Mutating a minibinder against a Burkholderiales universal stress protein

The target was a universal stress protein from Burkholderiales, or possibly one domain of it. The site comprised a largely hydrophobic strand, the helices beside it and a nearby loop. The binder was a 74-residue miniprotein. All structures and binding effects were computed with a model, and none were measured.

Target sequence: MYKRILVPVDGSDISEAALREACALAGEGGGEVRLVYVIDERAIVAGSEFGDMLGVEKAQADAAREILGRLAKNCQGAQTHLIETTSVGQGIGEAIVEEAREWGADLIVSGTHGRTGLRHLLMGSVAEGIVRSSTVPVLLVKA

Starting binder: MSEPRTVLIVRRDEDGLYFSEARLDDPLSNPEPEKVTRAELREKIREFPDDTPVIRETPRGFYLMSAEDLEALL

Predicted complex (target, then binder):
């Protein structure tokens, strides 16, 4: 069974569903769950166009920690981790895969898009980045 | 040339194996899943670039298939 499950979250209902699935899988084998929130460098730059880059970074980090803290309550023993993309064009999916590799995750559980279009897979850009770059197992949750 | 935004979906249920192509940049044009044999599945996967992701559909969601998983299917 899985021992280290990485769960990227963004506060959406789909990311919460991914967390619930990961927590159930970890419970089956006594595994660890780590929630990650990725701060996108582009969001910091866009938010700081009118001056205060350091303040924007703190606001983004504080918001991310609040989301992580709230979601961690839904999975006993889950750890939280905040990461940022680099300014040199690293995609969010690539950042998630790198974190999985560094932590030694044996599964990434992420949400996907397109819940109502069950005949056609609709996958968001983060999920696409994960499946194209991952060298560890990936589960994309449809709910 | 622009890179195709395609993933391949494999599903096994009680009546057989199913294959579908999912174009992420044009999802409305995606064909319906097709029932295939193992030999037909092998041929269809070979029609796509080697780095095209293959995901297995299950009740829990989609699992990314490794190269070893694909070899076990073939």
């Amino acid at each position: 069974m899985y021992k280290r499950i990485l769960v990227p979250v963004d506060g959406s209902d789909i990311s919460e569903a991914a967390l619930r699935e990961a927590c159930a899988l970890a419970g089956e084998g006594g595994g660890e769950v780590r929630l990650v929130y990725v701060i996108d460098e582009r969001a910091i730059v866009a938010g700081s166009e009118f001056g205060d880059m350091l303040g924007v970074e703190k606001a983004q980090a504080d918001a991310a920690r609040e989301i992580l803290g709230r979601l961690a309550k839904n999975c006993q023993g889950a750890q939280t981790h905040l990461i940022e993309t680099t300014s040199v064009g690293q995609g969010i999916g690539e950042a998630i895969v790198e974190e999985a590799r560094e932590w030694g995750a044996d599964l990434i559980v992420s949400g996907t898009h397109g819940r109502t279009g069950l005949r056609h897979l609709l996958m968001g850009s983060v999920a696409e980045g994960i499946v194209r770059s991952s060298t560890v197992p990936v589960l994309l949750v449809k709910a | 040339m622009s890179e195709p935004r395609t993933v391949l979906i494999v599903r096994r249920d009680e009546d057989g194996l199913y294959f579908s192509e999912a174009r992420l940049d044009d999802p409305l044009s995606n064909p319906e899943p097709e029932k295939v044999t193992r030999a037909e599945l092998r041929e269809k996967i070979r029609e796509f670039p080697d780095d095209t992701p293959v995901i297995r559909e299950t009740p829990r969601g989609f699992y990314l298939m490794s190269a070893e998983d694909l070899e076990a299917l073939l």

At the start, the binder's fourth strand paired with the target strand through backbone hydrogen bonds, binder F62 to target L140 and binder L64 to target V138. Binder R60 formed salt bridges with target E21 and E28, and binder E57 with target K142. Each step mutated the best design so far, called the incumbent, and was compared with it.

Step 1 was L64F, in the pairing strand, and computed binding went up. Leucine had packed against target V131 and V138. Phenylalanine kept the backbone bond to V138 and lay against L121, V131 and L140, a hydrophobic patch that its larger ring probably filled better. The pose also shifted: binder L28 met target R119, I55 met L118, and E57 hydrogen-bonded to the G117 backbone, while binder R5 and T6 lost their contacts with target E128 and R132. L64F became the incumbent.

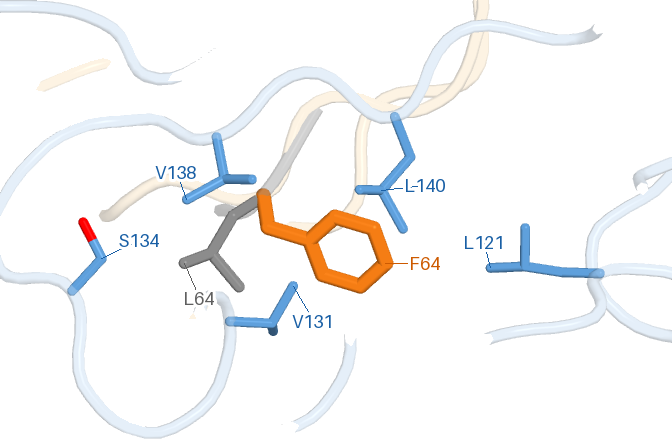
L64F near target L121, V131, V138 and L140, with the old side chain in gray, the new one in orange and target residues in blue. Each close-up shows one of several predicted models, with close polar atoms joined by dashes; the text counts only contacts that most of the models share.

Step 2, F64M, was predicted to impair binding severely. The model could not place the binder with confidence, so there were no new contacts to interpret. Methionine is hydrophobic but flexible, and may have been a poor substitute for the flat ring against target L121, V131 and L140.

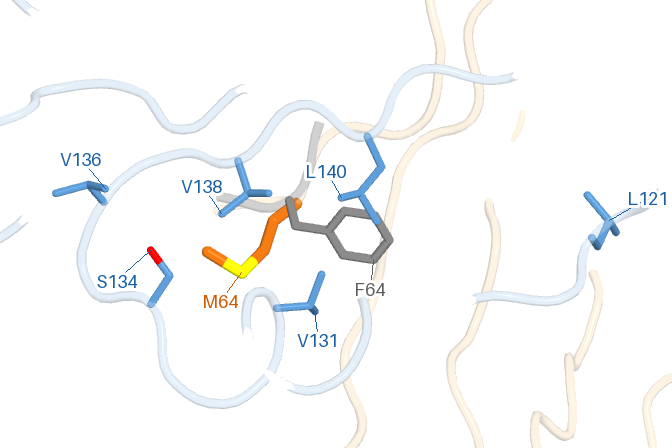
F64M with target L121, V131, V138 and L140.

In step 3, E57L in the third strand made the modelled interaction much weaker. Leucine could not make glutamate's hydrogen bond to the target G117 backbone and found no lasting contact of its own. Binder F62 also came away from target G117 and L118, suggesting that the polar side chain had helped hold this loop against the binder.

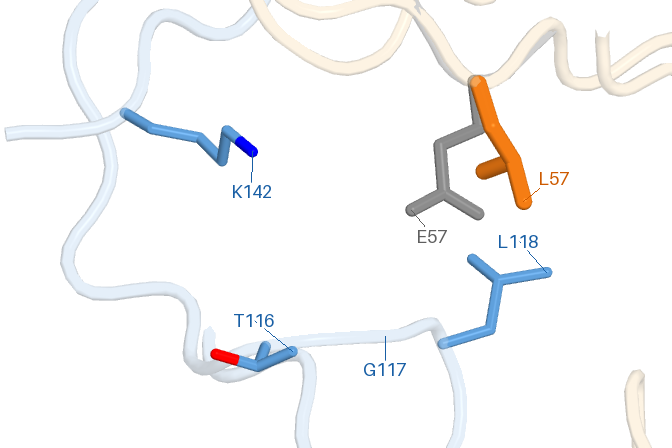
E57L beside target T116, G117, L118 and K142.

Step 4, P33L in a binder loop, was computed to be favorable. Neither proline nor leucine made a persistent contact with the target, so the interface offered no explanation. The mutation was carried forward alongside L64F.

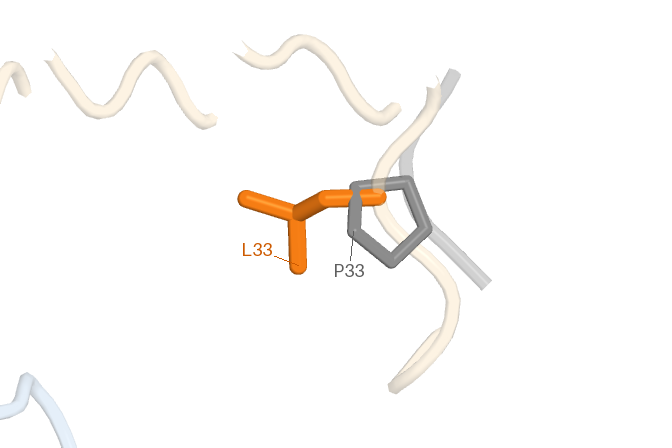
P33L, with no target residue near enough to draw.

With R12E in the first strand, step 5 scored above the incumbent in the model. Position 12 had no stable target contact with either charge, and the only interface change was that binder R60 stopped packing against target E21. That did not account for the gain. The incumbent became R12E/P33L/L64F.

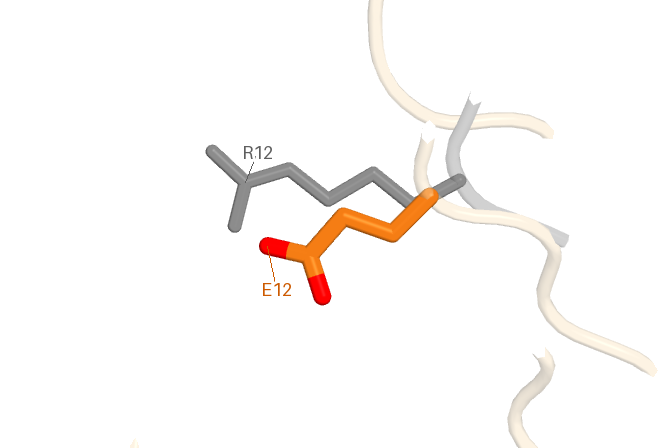
R12E, with no target residue within drawing range.

Step 6, E57D, left computed binding about level. The shorter acid traded the hydrogen bond to target G117 for a salt bridge with K142. Binder T58 gained a backbone hydrogen bond to K142, and R60 packed against target E21 again. A carboxylate here could apparently serve either partner, an option leucine lacked. The incumbent kept E57.

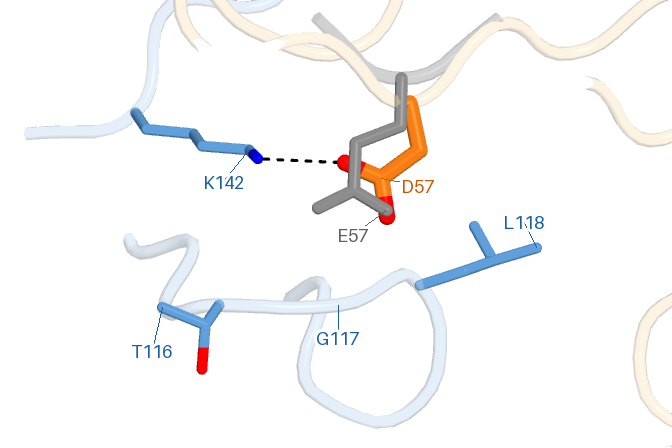
E57D among target T116, G117, L118 and K142.

Computed binding went down in step 7, with I55L in the third strand. Both isomers packed against target L118, but binder E57 lost its bond to G117. Isoleucine branches at the beta carbon and suits strands, so it may have held this segment in better position against the target loop.

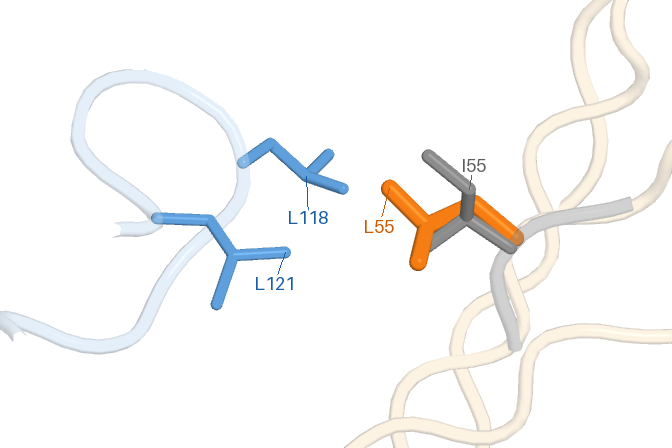
I55L next to target L118 and L121.

Step 8 tried F64M again, now with R12E/P33L present, and the model scored it far below the incumbent. This time there was a pose to read. Methionine retained the backbone bond to target V138 and packed against V131 and L140, but lost L121, consistent with the ring covering the patch more fully.

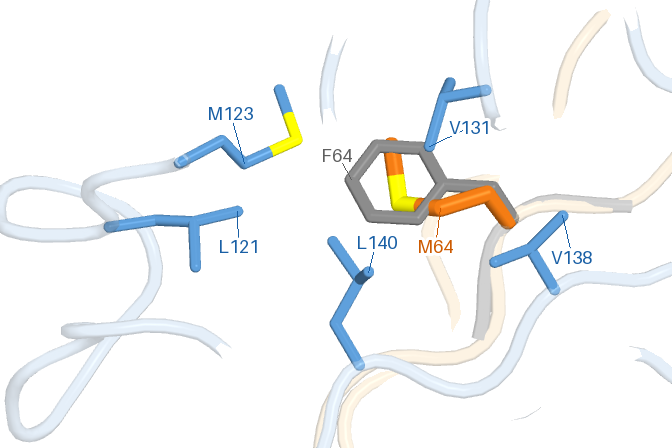
F64M with target L121, M123, V131, V138 and L140.

Step 9, Y63F in the pairing strand, made little difference to predicted binding. Phenylalanine preserved tyrosine's packing against target L107 and L139 and added Y2, while binder E57 gained packing against G117. The hydroxyl therefore seemed dispensable on this nonpolar surface. Y63 stayed in the incumbent.

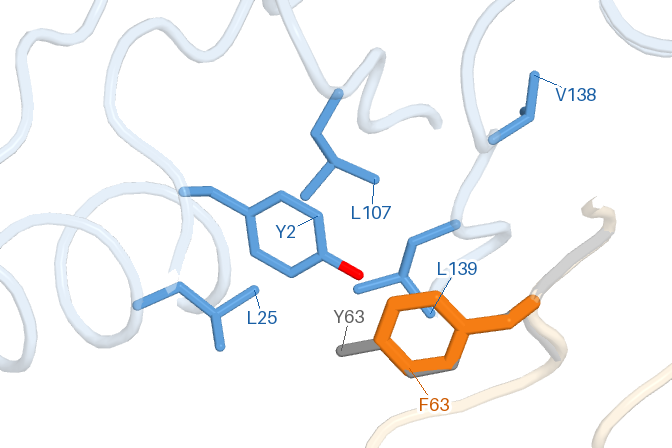
Y63F near target Y2, L107 and L139.

E57G, in step 10, was computed to be strongly unfavorable. Removing the side chain removed the bond to target G117, and nothing replaced it. Binder L28 also lost target L118, and F64 lost L121. Glycine may have loosened the strand, but the feature it shared with leucine was the missing carboxylate, which both tolerated residues carried.

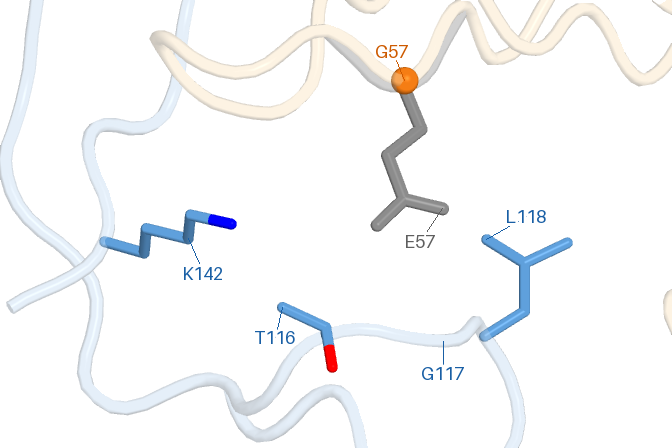
E57G beside target T116, G117, L118 and K142.

In step 11, Y63L sent computed binding sharply down. Leucine still touched target L139 but no longer reached L107. Binder E57 lost its bond to G117 and D69 left target P137, although R60 regained packing against E21. Taken with Y63F, this suggested that an aromatic ring was needed to span L107 and L139.

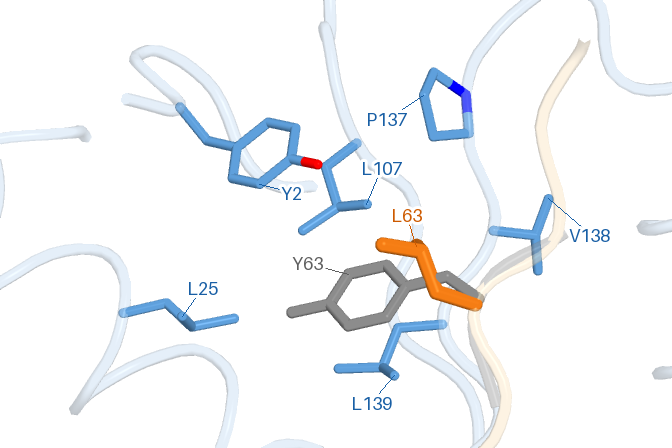
Y63L near target Y2, L107, P137 and L139.

Step 12, D69T in the binder's second helix, was predicted to impair binding. Aspartate and threonine both rested against target P137, so the contacts left the loss unexplained. Threonine removed a charge and generally suits helices poorly, either of which might have mattered.

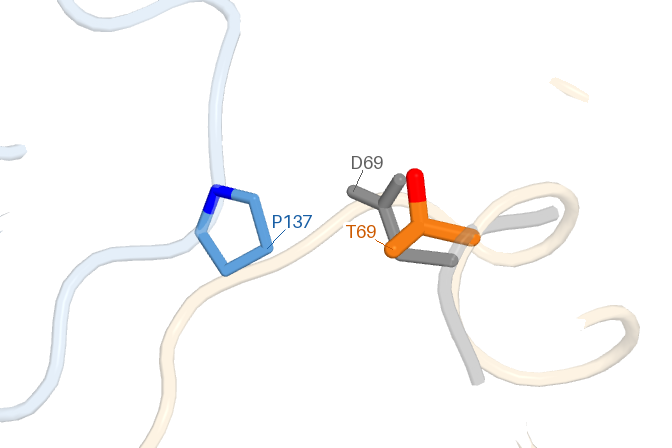
D69T next to target P137.

The modelled interaction got much weaker with step 13, T58Q in the third strand. Both residues only grazed target K142. Binder P59 gained a backbone hydrogen bond to K142, E57 packed against G117 and R60 against E21, but R60 lost its packing on L25 and its salt bridge with E28. Threonine may have mattered by shaping the turn that presented R60 to the target helix.

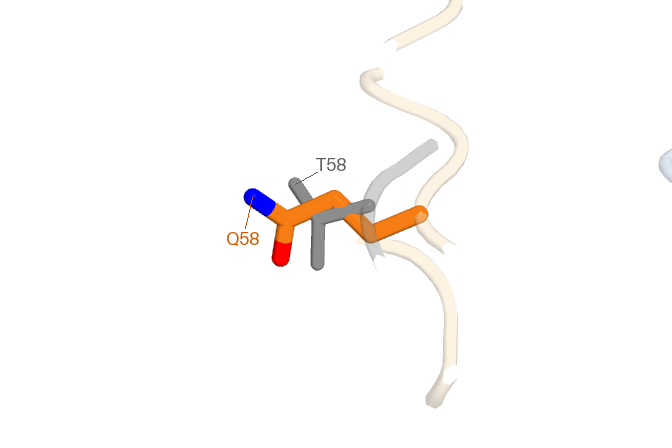
T58Q, with no target residue close enough to show.

Step 14, G61K at the start of the pairing strand, scored far below the incumbent in the model. Glycine had only brushed target L139, L140 and K142, and the lysine variant gave no reliable pose. A long, positive side chain may have been crowded there or repelled by K142, or the turn may have needed glycine's backbone freedom.

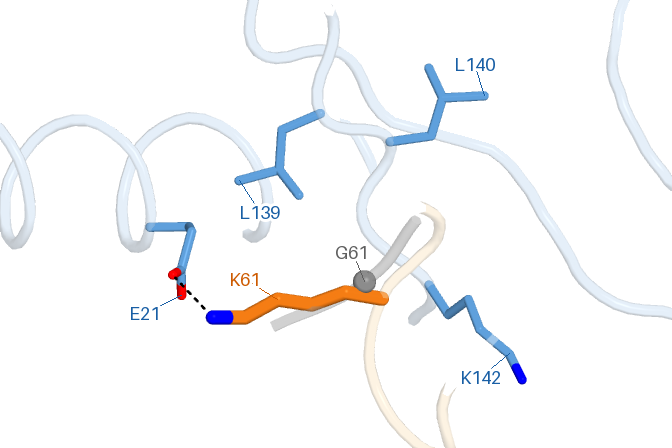
G61K with target E21, L139, L140 and K142.

Step 15, F64L, restored the starting residue on the R12E/P33L background, and computed binding went down steeply. Leucine kept the backbone bond to target V138 and touched L118, L121, I130 and L140, but not V131. The interface rearranged: binder R5 met target V131, P27 met L122, and D26 formed a salt bridge with R119. Meanwhile I55 lost L118, and both E57 and F62 lost G117. As in step 1, the ring appeared to favor the pose that seated the binder against this loop.

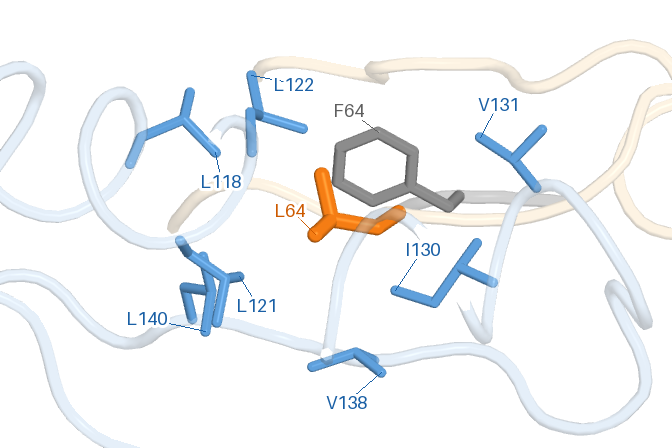
F64L among target L118, L121, I130, V131, V138 and L140.

Step 16, F62E in the pairing strand, was computed to be unfavorable. Glutamate kept the backbone bond to target L140 and formed a salt bridge with K142, but gave up the ring's packing against G117, L118 and L121. Binder L28 and I55 also lost their contacts with that part of the target. The new charge pair apparently did not repay the lost hydrophobic packing.

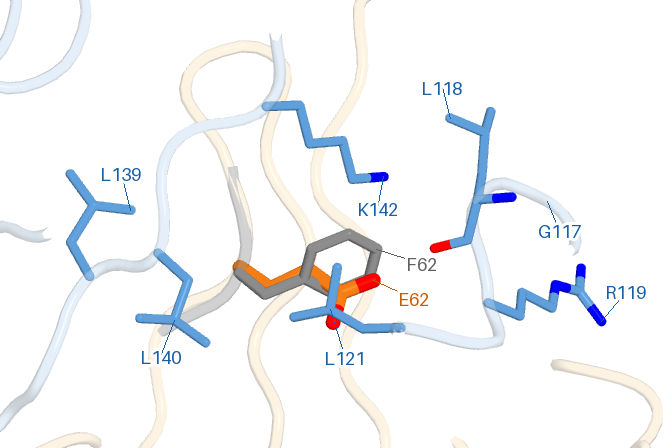
F62E near target G117, L118, L121, L140 and K142.

The best design overall was R12E/P33L/L64F. Its predicted binding was far better than that of the starting binder, and its interface was modelled with confidence.

Final binder: MSEPRTVLIVREDEDGLYFSEARLDDPLSNPELEKVTRAELREKIREFPDDTPVIRETPRGFYFMSAEDLEALL

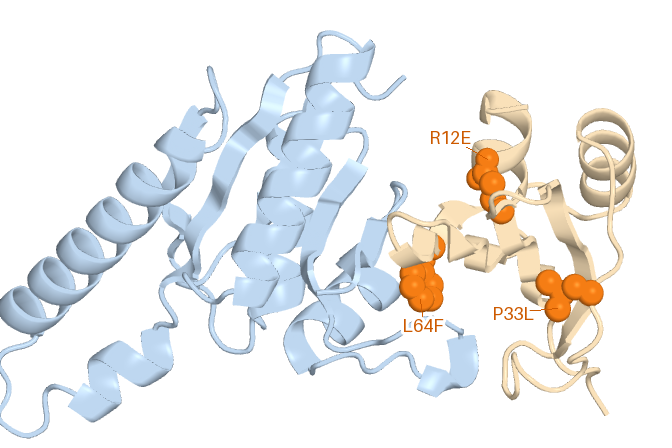
The whole final complex, with the target in pale blue, the binder in pale orange and the side chains that differ from the start as orange spheres.

For this target, the predictions favored a binder strand that paired with target V138 and L140 and carried aromatic side chains at positions 62 to 64. F62 covered target G117, L118 and L121, tyrosine or phenylalanine at 63 spanned L107 and L139, and F64 lay against L121, V131 and L140. Around this core, the model preferred isoleucine at 55 against target L118, an acid at 57 for the G117 backbone or K142, and aspartate at 69 beside P137. T58 and G61 were best left alone, flanking R60 and its salt bridges to target E21 and E28. Binder L28, M65 and R60 made contacts but were never mutated, and E12 and L33 were favored for reasons the contacts did not reveal.

The changes to avoid, by these predictions, were aliphatic replacements for the rings at 63 and 64, an acid at 62, loss of the carboxylate at 57, longer side chains at 58 or 61, and even the modest swaps I55L and D69T.